Scientist: A valine ringed by binder side chains marks the site on this target, a MarR family winged helix-turn-helix transcriptional regulator from Actinomycetes.

The target is: MTRRKGKDDDLVGIWSAMLRLHAALVPVIDTELAKATGTPLGWYDVLLELNAAPDQRMTMTELGAAAVLSRSRVSRVVDELEAVGCVRRVQNPGDRRSSYAELTEQGRTVFRRAAPVYLDLIRAHLGALLGADEAAGLRTTLERALAKLDAVPAEPLTQPGRPMRR

The starting 63-residue minibinder is: SMNLADVFQLLTEAIRTVKEDPEKAKAIVEYLREYIETVEKPEDKKLESEFLENVVRYVERNA

This is the structural model for those sequences.
């Protein structure tokens, strides 16, 4: 314990602070985004990923990984977005058991109107907690950590004869 | 007067409530139908009407 005290205390502190900060800010940003734009944060996250994707379409699996949502939560959000006309489901010609979620023109309009409000909410709630130098340093540190995480193999080899899972 | 964000907030509520309270979802749709008829700018009226039509079909299928 004493041999690792300083670094281990910092790591636990960072982990705890990240979890608490996220838990405190996400509900506030979600509520305010939905009030200002009609777009709940879960919708915004999906629209953001689709807007950035090639041909503005993704499979449900890809979308769950990108938006960090469970498969059932992704399907529910996509159903809601389809109901309002922001997304449509498109048959995957390479795999009839899967479909793409594809951003519609109306979905692009919703995303583009919500994006500046979302950014303002980030500035108001997260930006108020950090000085400019602190924010720049934190961003650099976290992006470097993410790059290291992305370089690590994500999953072991699957058993022969089963579809690959991501 | 409502803007697109207010309209979308009501549309979202209708989508999320229709399975538990179909009468509330229908009431929201009817309120929006009346409101959208009062929208003066043709481009806004068209956009909001398109969203409403999608949600009406969803409410009808799930009520």
């Amino acid at each position: 314990m004493t041999r690792r005290k300083g670094k281990d205390d910092d790591l636990v502190g960072i982990w705890s602070a990240m979890l608490r900060l996220h838990a405190a800010l996400v509900p506030v940003i979600d509520t305010e985004l939905a009030k200002a734009t009609g777009t709940p944060l879960g919708w915004y996250d999906v629209l953001l990923e689709l807007n950035a994707a090639p041909d503005q379409r993704m499979t449900m699996t890809e979308l769950g990984a990108a938006a960090v949502l469970s498969r059932s939560r992704v399907s529910r959000v996509v159903d809601e977005l389809e109901a309002v006309g922001c997304v449509r489901r498109v048959q995957n010609p390479g795999d009839r058991r899967s479909s793409y979620a594809e951003l519609t023109e109306q979905g692009r309009t919703v995303f583009r109107r919500a994006a500046p409000v979302y950014l303002d909410l980030i500035r108001a709630h997260l930006g108020a907690l950090l000085g400019a130098d602190e924010a720049a340093g934190l961003r650099t540190t976290l992006e470097r950590a993410l790059a290291k995480l992305d370089a690590v193999p994500a999953e072991p080899l699957t058993q022969p004869g089963r579809p690959m899972r991501r | 007067s409502m803007n697109l964000a207010d309209v979308f907030q009501l549309l979202t509520e209708a989508i999320r409530t229709v399975k538990e309270d179909p009468e509330k979802a229908k009431a929201i749709v009817e309120y929006l139908r009346e409101y959208i008829e009062t929208v003066e700018k043709p481009e806004d009226k068209k956009l909001e009407s398109e969203f409403l039509e999608n949600v009406v079909r969803y409410v009808e299928r799930n009520a």

Colleague: That is the target's Val84, which faces binder helices 1 and 3. All structures and outcomes here are computed, not measured.

Scientist: In helix 1, the binder's Thr12 hydrogen-bonds to the target's Gly38 backbone and touches Trp43. How does T12I alter recognition?

Colleague: Predicted recognition improves greatly. Ile12 gives up that bond and rests against the target's Pro40 and Trp43, whose rings probably prefer a nonpolar neighbour. This candidate becomes the baseline.

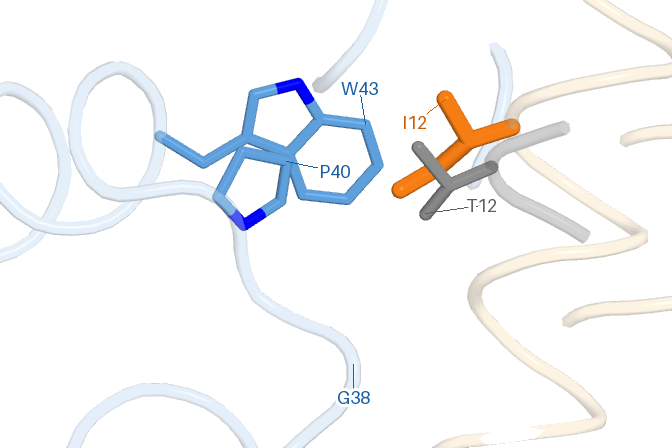
T12I, with the old side chain gray, the new one orange, and target Gly38, Pro40 and Trp43 blue. In every panel, a dashed line is a polar contact in that particular model; the text goes by what most predictions agree on, which may be fewer bonds.

Scientist: The binder's Val56, in helix 3, has no steady target contact. Briefly, V56S and binding?

Colleague: It improves predicted binding and is carried forward. Ser56 has no steady contact either. The binder's Glu50 regains a hydrogen bond to target Gln106, but the contacts don't clearly explain the gain.

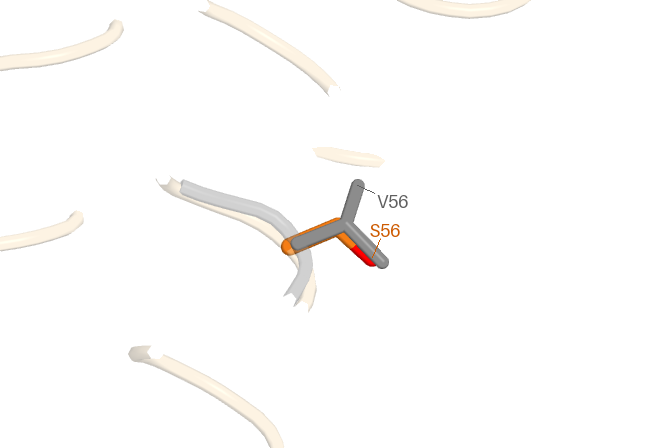
V56S, with no target residue near enough to draw.

Scientist: The binder's Arg16 forms a salt bridge with target Glu80, near the like-charged Arg76. Would R16Y make a poorer binder?

Colleague: Yes, a far poorer one in the prediction. Tyr16 hydrogen-bonds to Glu80, but other helix 1 contacts drop away. A neutral ring probably cannot replace the charge pairing.

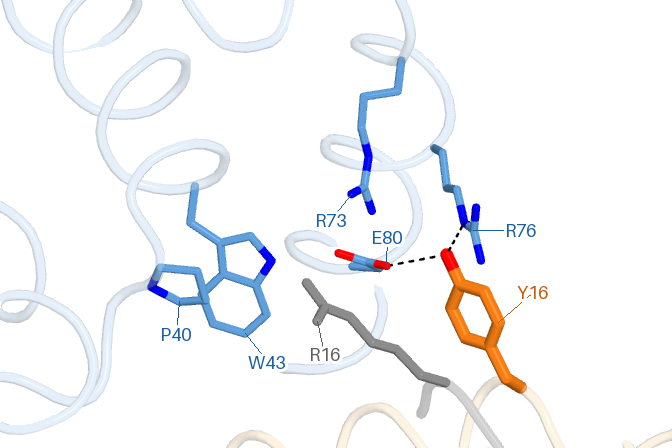
R16Y beside target Arg76 and Glu80.

Scientist: The binder's Val55 lies against target Val84. Tell me if V55I compromises binding.

Colleague: Yes, predicted binding is severely compromised. Ile55 touches the target's Ala83 as well as Val84, so the extra carbon may crowd an already snug fit.

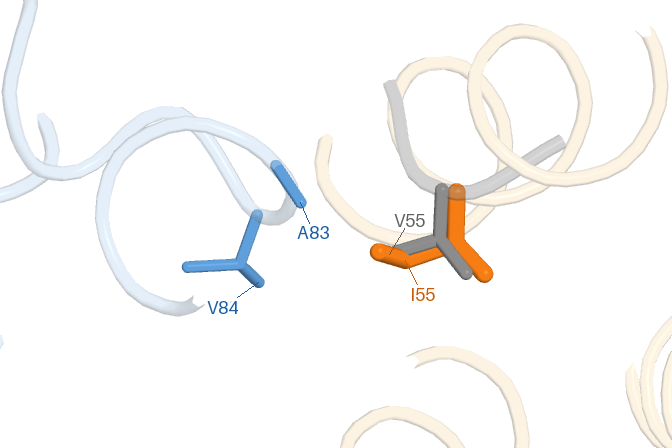
V55I with target Ala83 and Val84.

Scientist: The binder's Asn54 touches target Val84 and hydrogen-bonds to its backbone. What does N54D do to recognition?

Colleague: Modelled recognition worsens sharply. Asp54 touches the target's Val84 and Gly85 without that bond. Aspartate lacks asparagine's hydrogen-bond donor, and probably places a negative charge near backbone carbonyls.

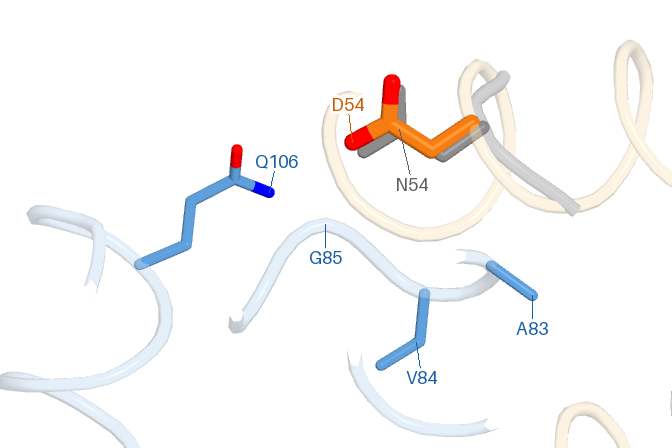
N54D near target Ala83, Val84, Gly85 and Gln106.

Scientist: The binder's Tyr58 rests on target Ala83. Y58W and binding?

Colleague: It impairs predicted binding. Trp58 spreads over the target's Asp79, Glu82 and Ala83, while binder Phe51 loses target Cys86. The larger ring may disturb packing nearby.

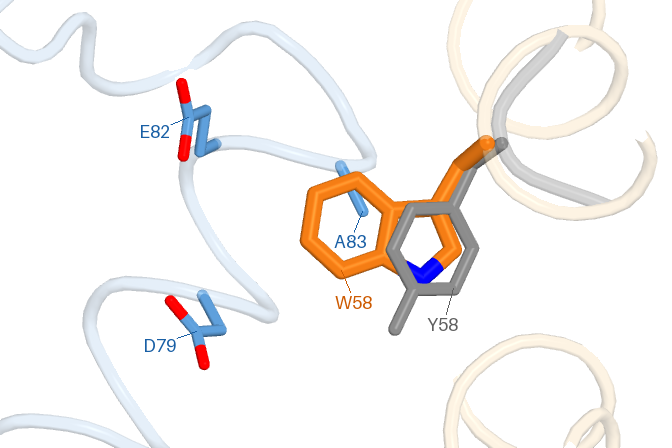
Y58W with target Asp79, Glu82 and Ala83.

Scientist: The binder's Asp44, in helix 3, just grazes target Arg113. Suppose D44Y were present. Would the binder be poorer?

Colleague: Yes, it is predicted to be poorer. Tyr44 finds no lasting contact, and removing a negative charge near Arg113 may cost some attraction.

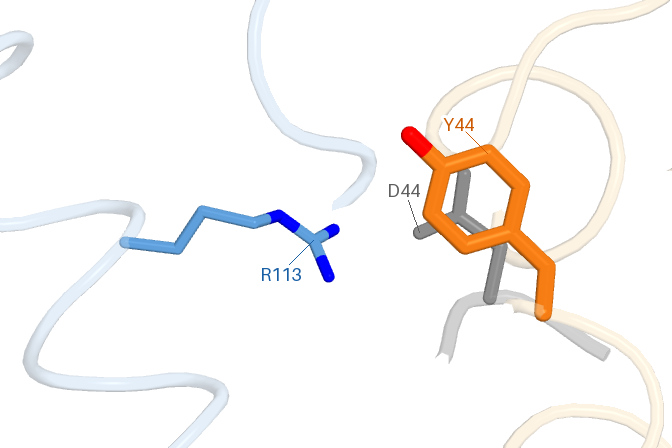
D44Y near target Arg113.

Scientist: The binder's Ile12 sits against target Pro40 and Trp43. Does I12E compromise binding?

Colleague: Yes, heavily, by the prediction. This candidate cannot be placed confidently on the target, so its contacts are unknown. A charge probably suits that nonpolar patch badly.

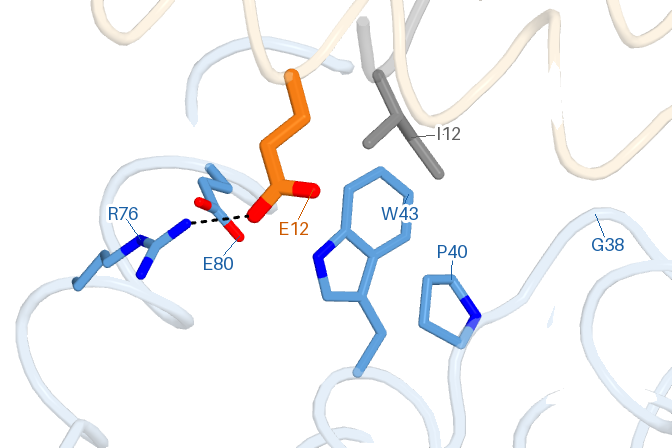
I12E with target Gly38, Pro40, Trp43, Arg76 and Glu80.

Scientist: Early in helix 1, the binder's Leu4 leans on target Arg113. How does L4F alter recognition?

Colleague: Predicted recognition improves, and the substitution joins the baseline. Phe4 only brushes the target's Thr37, Val110 and Arg113. The benefit may be indirect, since binder Asp44 gains a salt bridge to Arg113 and binder Leu47 meets target Gln106.

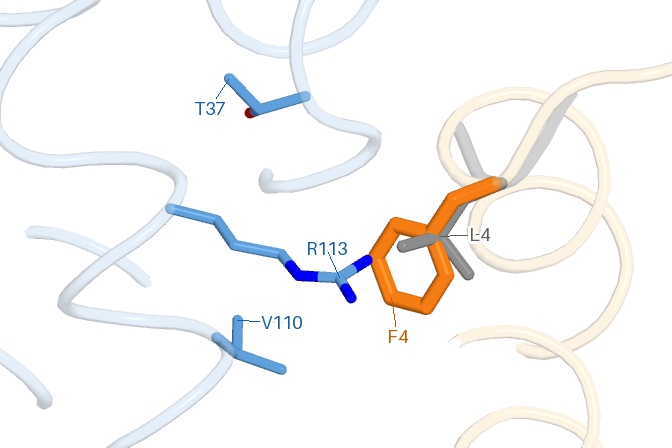
L4F with target Thr37, Val110 and Arg113.

Scientist: Back to the binder's Tyr58, on target Ala83. Y58F and binding?

Colleague: Essentially no predicted effect, so the baseline keeps tyrosine. Phe58 still covers Ala83, suggesting that the hydroxyl contributes little.

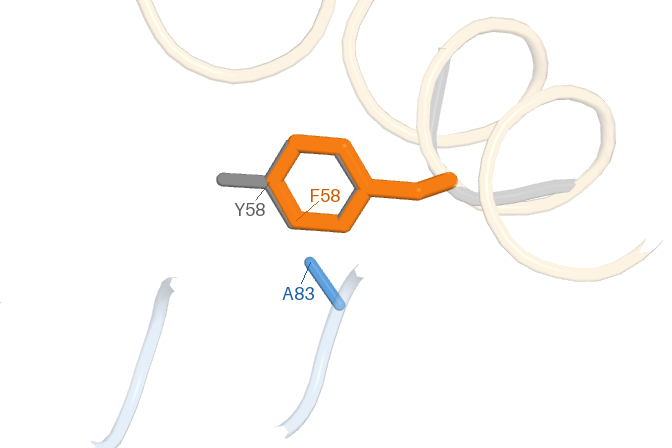
Y58F beside target Ala83.

Scientist: Suppose N54W replaces the binder's Asn54, which bonds to the target's Val84 backbone. Would that give a poorer binder?

Colleague: Yes, a much poorer one is predicted. Trp54 touches the target's Val84 and Gly85 and hydrogen-bonds to Gln106, which loses its contacts with binder Leu47 and Glu50. Bulk and the missing backbone bond are the likely costs.

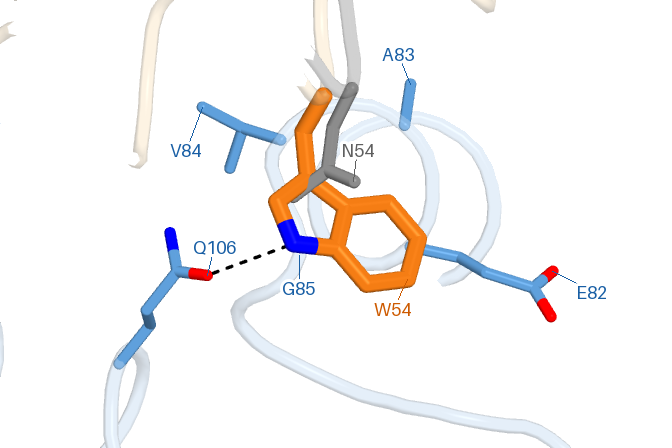
N54W with target Val84, Gly85 and Gln106.

Scientist: In helix 1, the binder's Phe8 contacts target Gly38, Trp43, Val84 and Val110. Tell me if F8L compromises binding.

Colleague: No, predicted binding is about the same, and Phe8 stays. Leu8 keeps Gly38 and Trp43, while binder Phe4 settles against target Arg113. A smaller hydrophobic side chain apparently suffices.

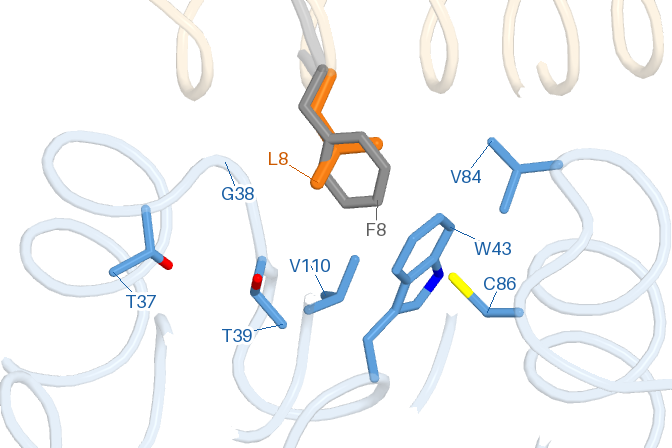
F8L among target Gly38, Trp43, Val84 and Val110.

Scientist: Take the binder's Asn54 again, with its bond to the target's Val84 backbone. How does N54S alter recognition?

Colleague: Modelled recognition is essentially unchanged, and the baseline keeps Asn54. Ser54 touches Val84 and bonds to the target's Ala83 backbone instead. Aspartate and tryptophan make neither backbone bond, which suggests this position needs a compact, neutral donor.

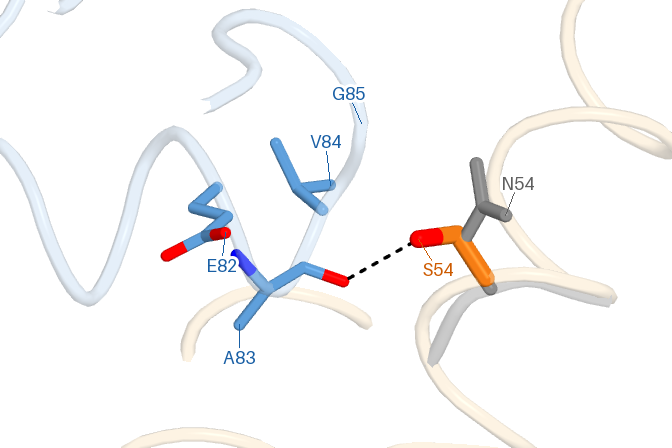
N54S with target Glu82, Ala83, Val84 and Gly85.

Scientist: In helix 3, the binder's Phe51 nestles among target Val84, Cys86, Gln106 and Val110. Briefly, F51K and binding?

Colleague: It greatly impairs predicted binding. Lys51 keeps only Val84, the binder shifts, and its Phe8 loses target Gly38 and Val110. A flexible, charged chain probably cannot fill this largely nonpolar spot as the ring does.

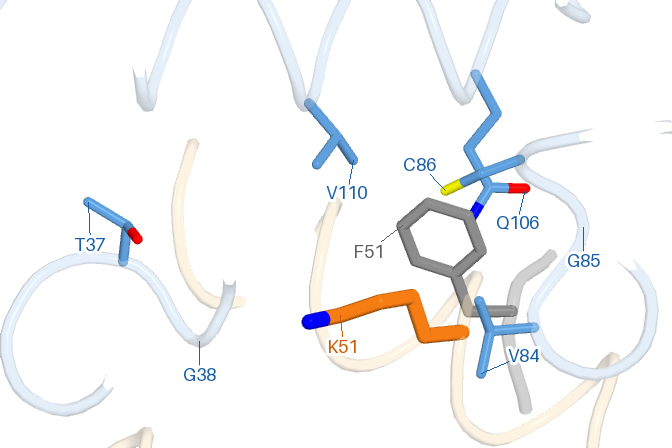
F51K among target Val84, Cys86, Gln106 and Val110.

Scientist: The binder's Ile15 touches target Glu80, Ala83 and Val84. With I15V, would the binder be poorer?

Colleague: No, it is predicted to be about as good, and Ile15 stays. Val15 retains Glu80 and Ala83, so reaching Val84 from here seems dispensable.

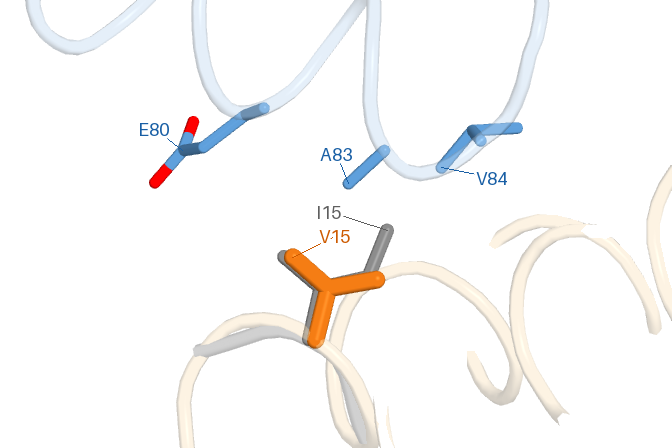
I15V with target Glu80, Ala83 and Val84.

Scientist: The binder's Glu50 hydrogen-bonds to target Gln106. Does E50R compromise binding?

Colleague: No, predicted binding is intact, and the baseline stands. Arg50 lies against Gln106 without the bond, suggesting that neither that bond nor the negative charge matters much.

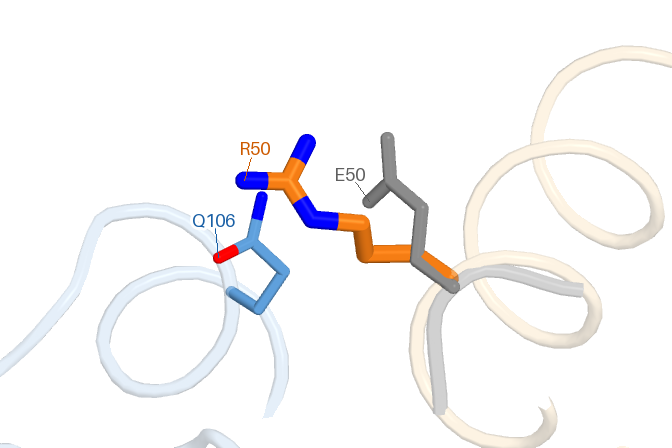
E50R beside target Gln106.

Scientist: Which candidate is best overall?

Colleague: The one combining T12I, V56S and L4F. It is predicted to bind far better than the start, with a confidently modelled interface.

Its sequence is: SMNFADVFQLLIEAIRTVKEDPEKAKAIVEYLREYIETVEKPEDKKLESEFLENVSRYVERNA

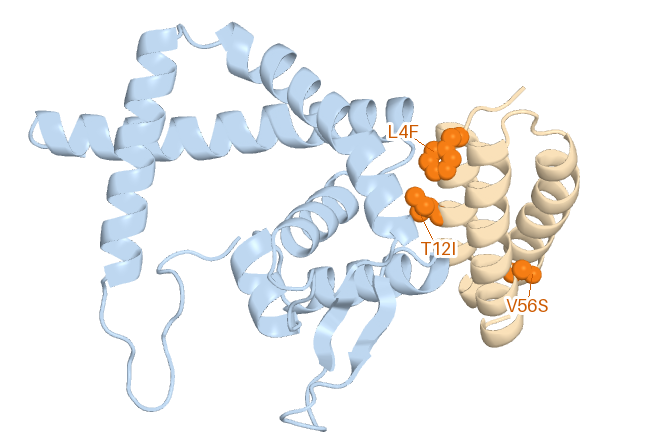
The final complex, with the target pale blue, the binder pale orange, and the side chains changed by L4F, T12I and V56S as orange spheres.

Scientist: What does this target want from a binder?

Colleague: The predictions favor a nonpolar face, with binder Ile12 against target Pro40 and Trp43, and binder Phe51 and Val55 around target Val84. Alongside it, they favor binder Arg16 paired with target Glu80, binder Asp44 near target Arg113, and asparagine or serine at binder position 54 to bond with the target's backbone. The binder's Phe4 and Ser56 help for less clear reasons.

The binder tolerates leucine at 8, valine at 15, arginine at 50 and phenylalanine at 58. The predictions argue against putting glutamate at 12, lysine at 51 or aspartate at 54, trading the charges at 16 or 44 for tyrosine, and adding bulk at 54, 55 or 58, even when the larger side chain touches more of the target.